Design review of a nanobody against a RelE/ParE family toxin

The target is a type II toxin-antitoxin system RelE/ParE family toxin, or possibly one domain of it.

Target sequence: MNQITFTRRALRDIKKLSLESQHRTELTIDALFDDVRAGDSLHGKWEGYWKLRAGDYRIIYLIKDESHVEIQYVRHRRKAYQRR

Starting nanobody, numbered sequentially along the chain: QVQLVESGGGLVQPGGSLRLSCAASRSIDEISQVGWYRQAPGKERESVASHLALGFTKYADSVKGRFTISRDNAKNTVYLQMNSLKPEDTAVYYCTTFDSSTSSNSWGQGTQVTVSS

Here is the predicted structure of the unmutated complex.
Amino acid sequence: MNQITFTRRALRDIKKLSLESQHRTELTIDALFDDVRAGDSLHGKWEGYWKLRAGDYRIIYLIKDESHVEIQYVRHRRKAYQRR
Amino acid sequence: QVQLVESGGGLVQPGGSLRLSCAASRSIDEISQVGWYRQAPGKERESVASHLALGFTKYADSVKGRFTISRDNAKNTVYLQMNSLKPEDTAVYYCTTFDSSTSSNSWGQGTQVTVSS
């Protein structure tokens, strides 16, 4: 079972969501316990980043090693890539 | 860096129960993940239970339904309740945390659990 960790930004982002969206995020992140590559890899200027889709939100993560992922931030789909 | 001290291990008969404790040297409110790993002699360390900062829990299939991870933030302590213990649960059990403020893992020294008749 893989390690799933959060940046401080990711924790703040998730805590701002409704309880329903937090629950959806939990269900979506659960796949990473079994597969660090459960999401979609990103390309171009986001090369090396990965994403999962949780309703209108995107969960952006990095693969730290074969058994560890780190959730970088969670943003609305329209804003998820603006800070890069 | 948080320091972790495990306790509550020991010798128990098959079918018995133990409760492991992991005392943290500082508040665990900002710790993004706490977990328990175990290592049996000659085997690699494996994840047993995980408790994410947001309340999410995950268990290895081999312990699902028998083990329960919990955290008590007021006491800065993480627990592993182990029921219906089997000989194959014999291992050194380690508490671990990931502190998102320091982006670092901390590990305890481990506590021995032996399940034998």
């Amino acid at each position: 079972m893989n390690q799933i960790t959060f940046t401080r930004r990711a924790l703040r982002d998730i805590k701002k969501l409704s309880l329903e969206s937090q629950h959806r995020t939990e269900l979506t992140i659960d796949a990473l316990f079994d597969d660090v590559r459960a999401g979609d890899s990103l390309h171009g200027k986001w090369e090396g980043y990965w994403k999962l889709r949780a309703g209108d939100y995107r969960i952006i993560y990095l693969i730290k090693d074969e058994s560890h992922v780190e959730i970088q931030y969670v943003r609305h789909r329209r804003k998820a890539y603006q800070r890069r | 860096q948080v320091q972790l001290v495990e306790s509550g291990g020991g010798l128990v008969q098959p079918g018995g129960s133990l409760r492991l404790s992991c005392a943290a040297s500082r508040s665990i409110d900002e710790i993004s993940q706490v977990g328990w790993y175990r290592q049996a002699p000659g085997k690699e360390r494996e994840s047993v239970a995980s408790h994410l900062a947001l309340g999410f829990t995950k268990y290895a299939d081999s312990v699902k339904g028998r083990f329960t991870i919990s955290r008590d933030n007021a006491k800065n302590t993480v627990y592993l309740q182990m029921n219906s213990l089997k000989p194959e649960d014999t291992a050194v059990y380690y508490c671990t945390t990931f502190d998102s403020s320091t982006s670092s893992n901390s590990w305890g020294q481990g506590t021995q659990v032996t399940v034998s008749s």

All structures and binding effects described here are computed estimates that only experiments could confirm.

1. Due to L54Y, the predicted interaction is severely undermined. In the template, the best design so far, L54 of CDR2 rests against the target's strand residue F6 and helix residues I14 and K15. The mutant cannot be placed reliably on the target, so its contacts are unknown. A rigid, hydroxyl-bearing ring may fit poorly where leucine fills a largely nonpolar space. The starting design remains the template.

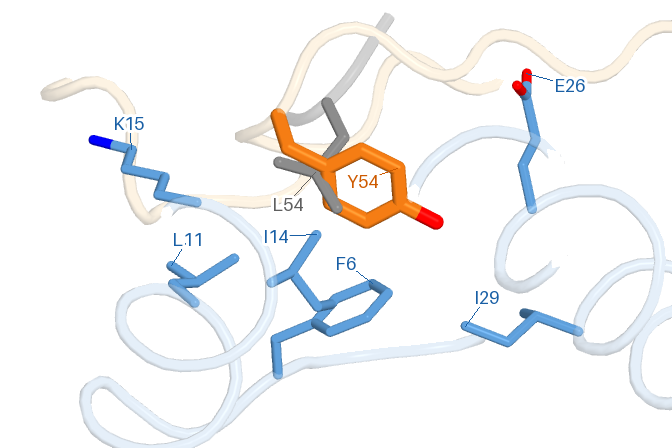
L54Y with target residues F6, L11, I14, K15, E26 and I29 in blue, the old side chain in gray and the new one in orange. The close-ups each come from a single predicted structure, whose polar contacts are dashed; the description keeps to bonds found in a majority of the models.

2. The S101L mutant, set against the template, is predicted to be a roughly equivalent binder. S101 in CDR3 only grazes the target's R8, and leucine finds no lasting partner. Elsewhere, binder F56 gains contact with target I29, and the backbone of binder T57 hydrogen-bonds to target E26, without net benefit. Position 101 seems too peripheral for a hydrophobic side chain to help, and the edit is dropped.

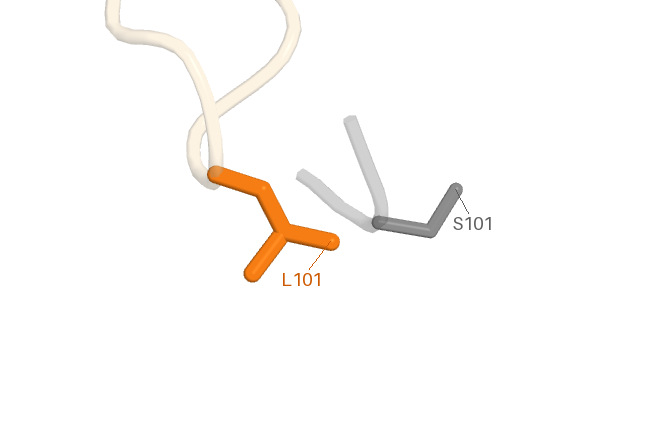
S101L, with the old binder laid onto the new pose and no target residue near enough to draw.

3. With S50Y/F98E in place, the target is predicted to be engaged far worse than by the template. S50 in CDR2 lightly brushes the target's M1 and F33, while F98 in CDR3 lies against the target's T5. The mutant yields no dependable pose. Tyrosine could crowd the first site, and glutamate replaces a packing ring with a charge at the second, but their effects cannot be separated. Neither edit is kept.

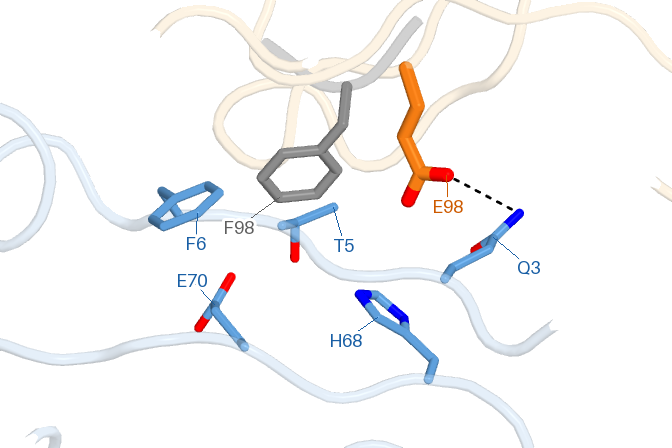
The F98E edit with target residues Q3, T5, F6, H68 and E70.

4. Due to I31V/N105Q, the modelled interaction is reinforced. I31 in CDR1 has no consistent target contact, whereas valine nestles against the target's F6 and L11. In CDR3, the hydrogen bond from N105 to target Q3 gives way to a faint touch from glutamine. Binder D29 also gains a salt bridge to target R8, binder E30 meets target L11, and binder S50 meets target F33. The smaller valine may let CDR1 settle against the helix, although neither edit is tested alone. Both enter the template.

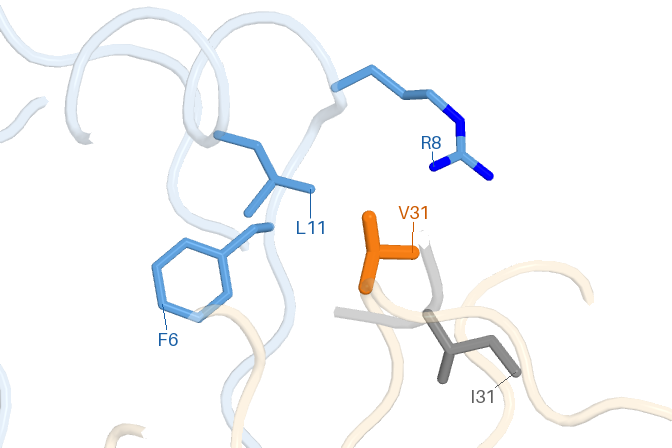
The I31V edit with target residues F6, R8 and L11.

5. The L52A mutant, set against the template, is expected to be a much weaker binder. L52 in CDR2 sits among the target's I4, F6 and F33, a hydrophobic cluster spanning strand and helix. Alanine scarcely reaches I4 and F6 and misses F33. Binder S50 also loses target F33, and binder T57 its backbone bond to target E26, while binder Q105 gains a hydrogen bond to target Q3. The shortened side chain probably leaves a central cavity, and L52 stays.

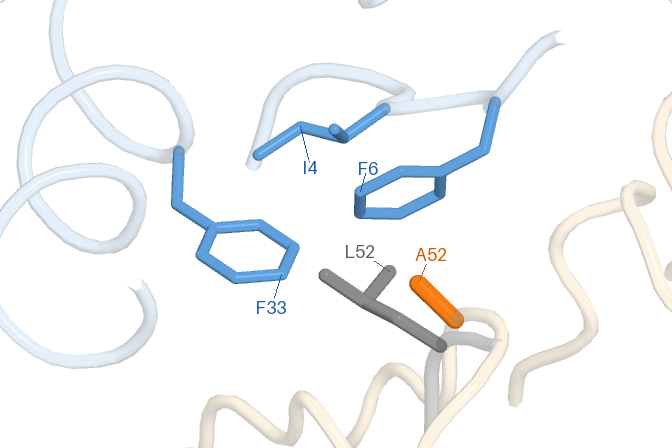
L52A with target residues I4, F6 and F33.

6. With S32L/S50K in place, the target is predicted to be engaged worse than by the template. Position 32 in CDR1 makes no persistent target contact as either residue. Lysine at 50 keeps serine's contact with target F33 and extends to target M1, and binder Q105 hydrogen-bonds to target Q3. These added contacts do not explain the decline. A charge beside nonpolar residues or a disturbed CDR1 could be responsible, and both edits are discarded.

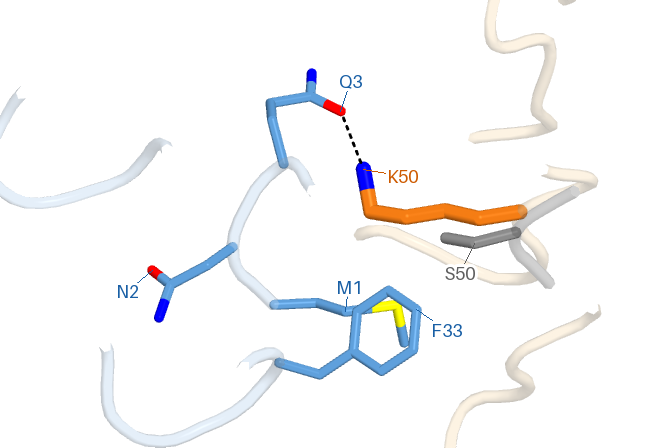
The S50K edit with target residues M1, N2, Q3 and F33.

7. Due to L54F, the computed interaction is badly undermined. Phenylalanine touches the same target residues as leucine does in this template: L11, I14 and K15. Around it, however, the binder's S50, A53 and T57 lose their contacts with the target's F33, F6 and E26, respectively, although binder Q105 gains its bond to target Q3. Together with L54Y, this suggests that an aromatic ring is too bulky here and displaces CDR2, with or without a hydroxyl. Leucine is retained.

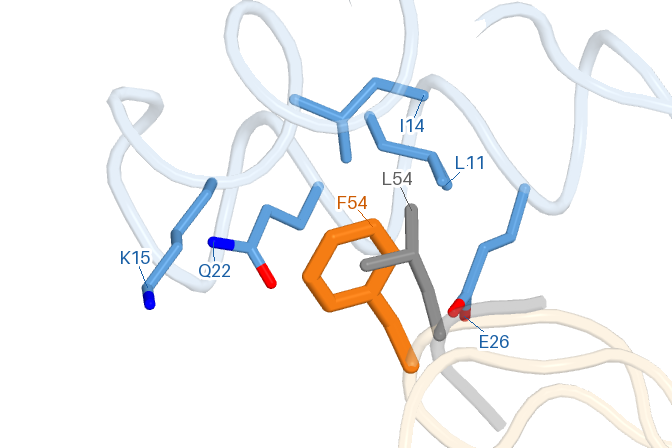
L54F with target residues L11, I14, K15, Q22 and E26.

8. The F98H mutant, set against the template, is a weaker binder in the predictions. Both rings lie against the target's strand residues Q3, T5 and H68, so the contacts alone do not account for the difference. Histidine is smaller and more polar, and may cover this surface less effectively. The template is unchanged.

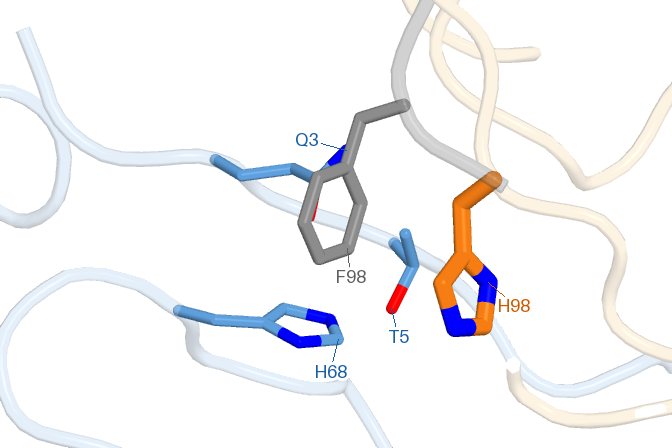
F98H with target residues Q3, T5 and H68.

9. With Q105D in place, modelled engagement of the target is worse than with the template. Glutamine and aspartate both just skim the target's Q3, leaving no clear structural explanation. One possibility is that aspartate brings a charge to the interface edge without an opposite charge to pair with. Q105 is kept.

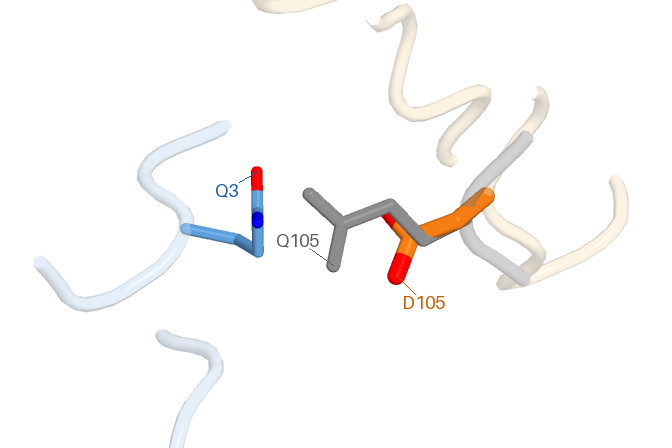
Q105D with target residue Q3.

10. Due to F56E, the predicted interaction is greatly undermined. F56 in CDR2 leans on the target's F6 and E26, and the mutant has no trustworthy pose. Glutamate removes a broad nonpolar face and would put a negative charge near the acidic E26, so lost packing and repulsion are both plausible causes. The edit is set aside.

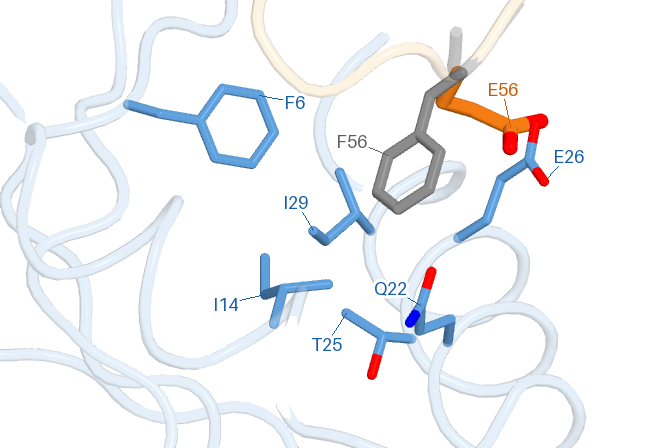
F56E, with the mutant laid onto the earlier design's pose, and target residues F6, I14, Q22, T25, E26 and I29.

11. The A53M mutant, set against the template, is predicted to bind far more weakly. A53 in CDR2 tucks against the target's F6, whereas methionine reaches to target L11. Binder L54 then loses L11 and binder F56 loses F6, although binder K58 gains a salt bridge to target D34. The longer side chain appears to gain its contact at its neighbors' expense. Alanine remains.

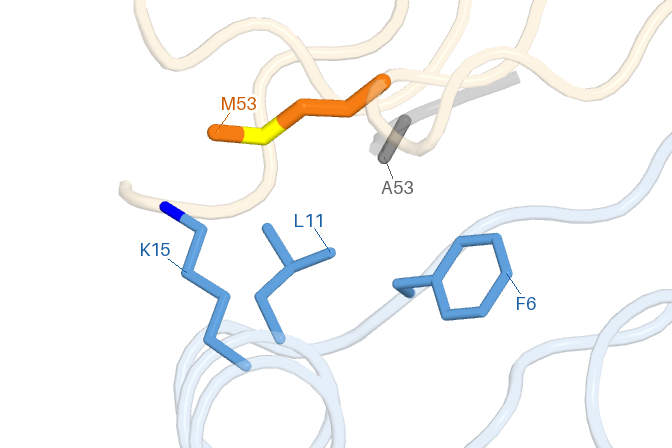
A53M with target residues F6, L11 and K15.

12. With Q33T in place, the target is expected to be engaged better than by the template. The binder's Q33, in CDR1, hydrogen-bonds to the backbone of target I4 and both touches and hydrogen-bonds to target Q3. Threonine keeps only the I4 bond, while binder S100 gains a hydrogen bond to the backbone of target F6. The binder's S50, T57 and K58 give up some contact with the target's F33, E26 and D30, respectively. A shorter polar residue may let the binder sit closer along the strand, outweighing those losses. Q33T joins the template.

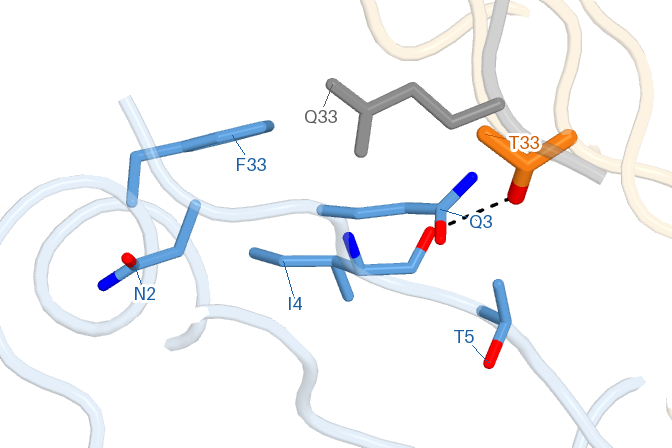
Q33T with target residues N2, Q3, I4, T5 and F33.

13. Due to F98Y, the computed interaction is reinforced. Tyrosine preserves phenylalanine's packing against the target's T5 and H68, and binder F56 gains contact with target I29. No new hydrogen bond appears to explain the gain. Unlike histidine, tyrosine retains the six-membered ring, and its hydroxyl may suit these fairly polar surroundings. The edit is carried forward.

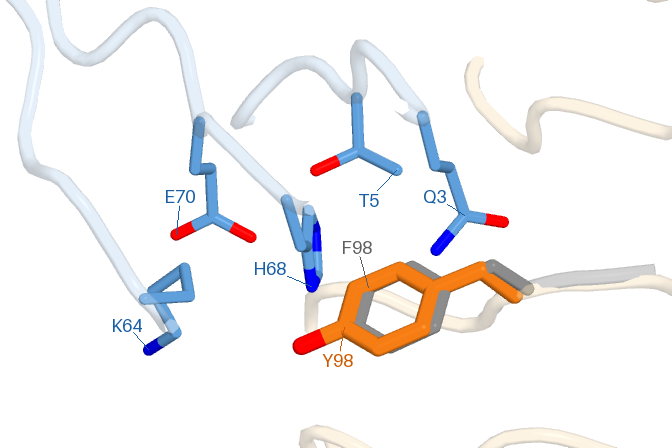
F98Y with target residues Q3, T5, K64, H68 and E70.

14. The T33H mutant, set against the template, is modelled as a far weaker binder. In this template, T33 bonds to the backbone of target I4 and rests on target T5. Histidine keeps T5 but exchanges the backbone bond for packing and a hydrogen bond with target Q3. The binder's D29 and E30 lose their salt bridges to the target's R8 and K15, and E30 also leaves target L11. Binder A53 and F56 gain contacts with target L11 and F33, respectively. The ring probably pushes CDR1 out of position, so threonine stays.

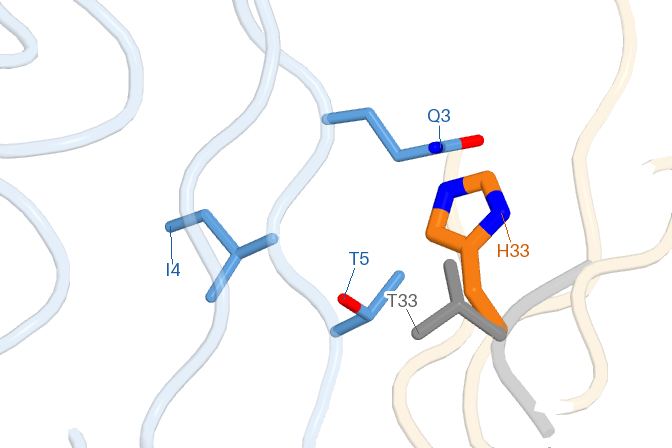
T33H with target residues Q3, I4 and T5.

15. With S100K in place, predicted engagement of the target is far worse than with the template. S100 in CDR3 hydrogen-bonds to the backbone of target F6. Lysine forms a salt bridge with target E70 instead, and binder V31 loses its hold on F6. A flexible, probably exposed charge pair seems a poor substitute for a short bond to the backbone and the packing beside it. The edit is not adopted.

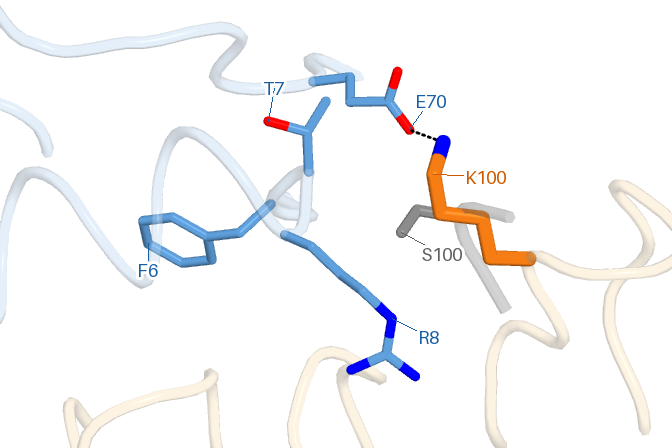
S100K with target residues F6, T7, R8 and E70.

16. Due to D29H/K58Y, the modelled interaction is heavily undermined. Histidine at CDR1 position 29 loses aspartate's salt bridge to target R8 and finds no replacement. Tyrosine at CDR2 position 58 keeps contact with target F33 and hydrogen-bonds to target D34, but gives up lysine's contact with target M1 and salt bridge to target D30. Binder E30 also loses target L11 and K15, and binder V31 loses target F6, while binder A53 gains L11. Lost charge pairing is a likely cause, though neither edit can be singled out. Both are dropped.

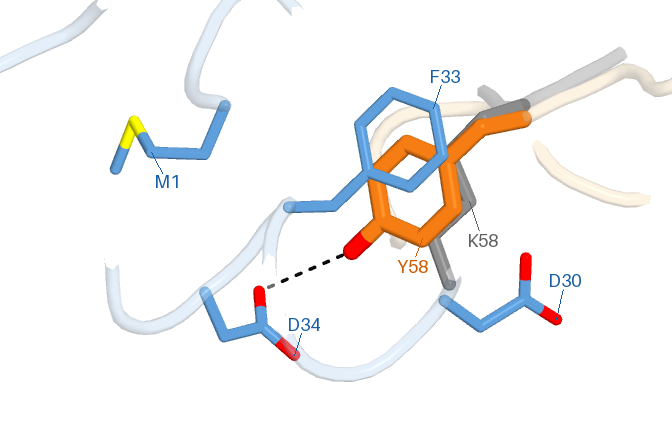
The K58Y edit with target residues M1, D30, F33 and D34.

17. The A53D mutant, set against the template, is predicted to be a much weaker binder. Aspartate loses alanine's contact with target F6 and makes no stable contact of its own. In CDR1, E30 again parts from the target's L11 and K15, and V31 from the target's F6. A charge is probably costly beside this hydrophobic patch, and together with A53M the result suggests that the site needs a residue both small and nonpolar. A53 is kept.

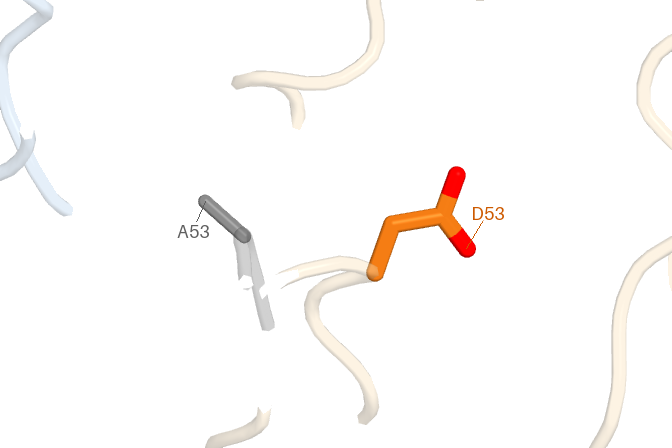
A53D, with the old binder laid onto the new pose and no target residue near enough to draw.

18. With Y98S in place, the target is engaged worse than by the template, according to the predictions. Serine gives up tyrosine's packing against the target's T5 and H68 and hydrogen-bonds to target Q3, while binder S100 gains contact with target E70. These additions apparently cannot replace the surface covered by a large ring, consistent with F98H. Tyrosine stays.

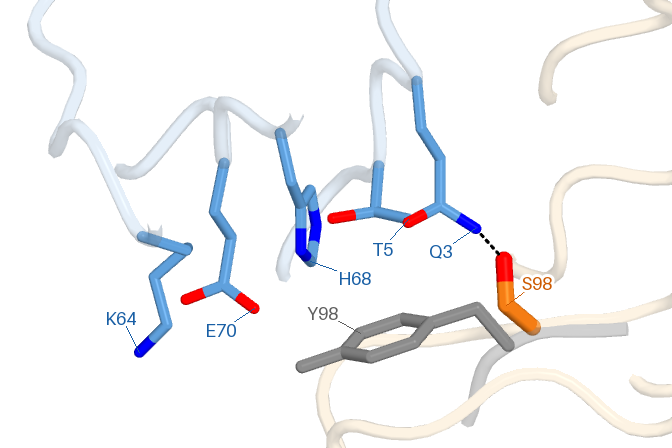
Y98S with target residues Q3, T5, K64, H68 and E70.

The best design overall carries I31V/Q33T/F98Y/N105Q. It is predicted to bind far better than the starting nanobody, with a confidently modelled interface.

Final sequence: QVQLVESGGGLVQPGGSLRLSCAASRSIDEVSTVGWYRQAPGKERESVASHLALGFTKYADSVKGRFTISRDNAKNTVYLQMNSLKPEDTAVYYCTTYDSSTSSQSWGQGTQVTVSS

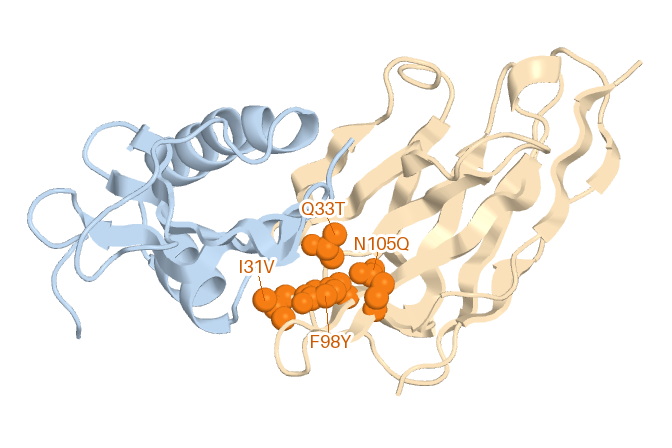
The whole final complex, with the target in pale blue, the binder in pale orange and side chains that differ from the start as orange spheres.

The predictions favor a binder that closely fits the hydrophobic patch formed by the target's I4, F6, L11, I14 and F33. CDR2 covers much of it, with leucine at 52 and 54 and alanine at 53, while F56 lies against the target's E26 and I29. Valine at 31 adds packing from CDR1, although its benefit is seen only together with N105Q.

Along the target's first strand, the predictions favor short polar side chains that bond to the backbone: binder T33 to target I4, and binder S100 to target F6. Position 98 prefers a large aromatic ring over the target's T5 and H68, with tyrosine the best of those tried. At 105, neutral glutamine near target Q3 fares better than aspartate. Around the patch, the favored design pairs binder D29 with target R8, binder E30 with target K15, and binder K58 with target D30, though these salt bridges are not tested individually.

The predictions argue against aromatic rings at binder positions 33 and 54, extra length at 53 or 100, smaller side chains at 52 or 98, and acidic residues at 53, 56 or 105. On this target, a new contact is seldom expected to help if it costs the existing packing or a bond to the backbone.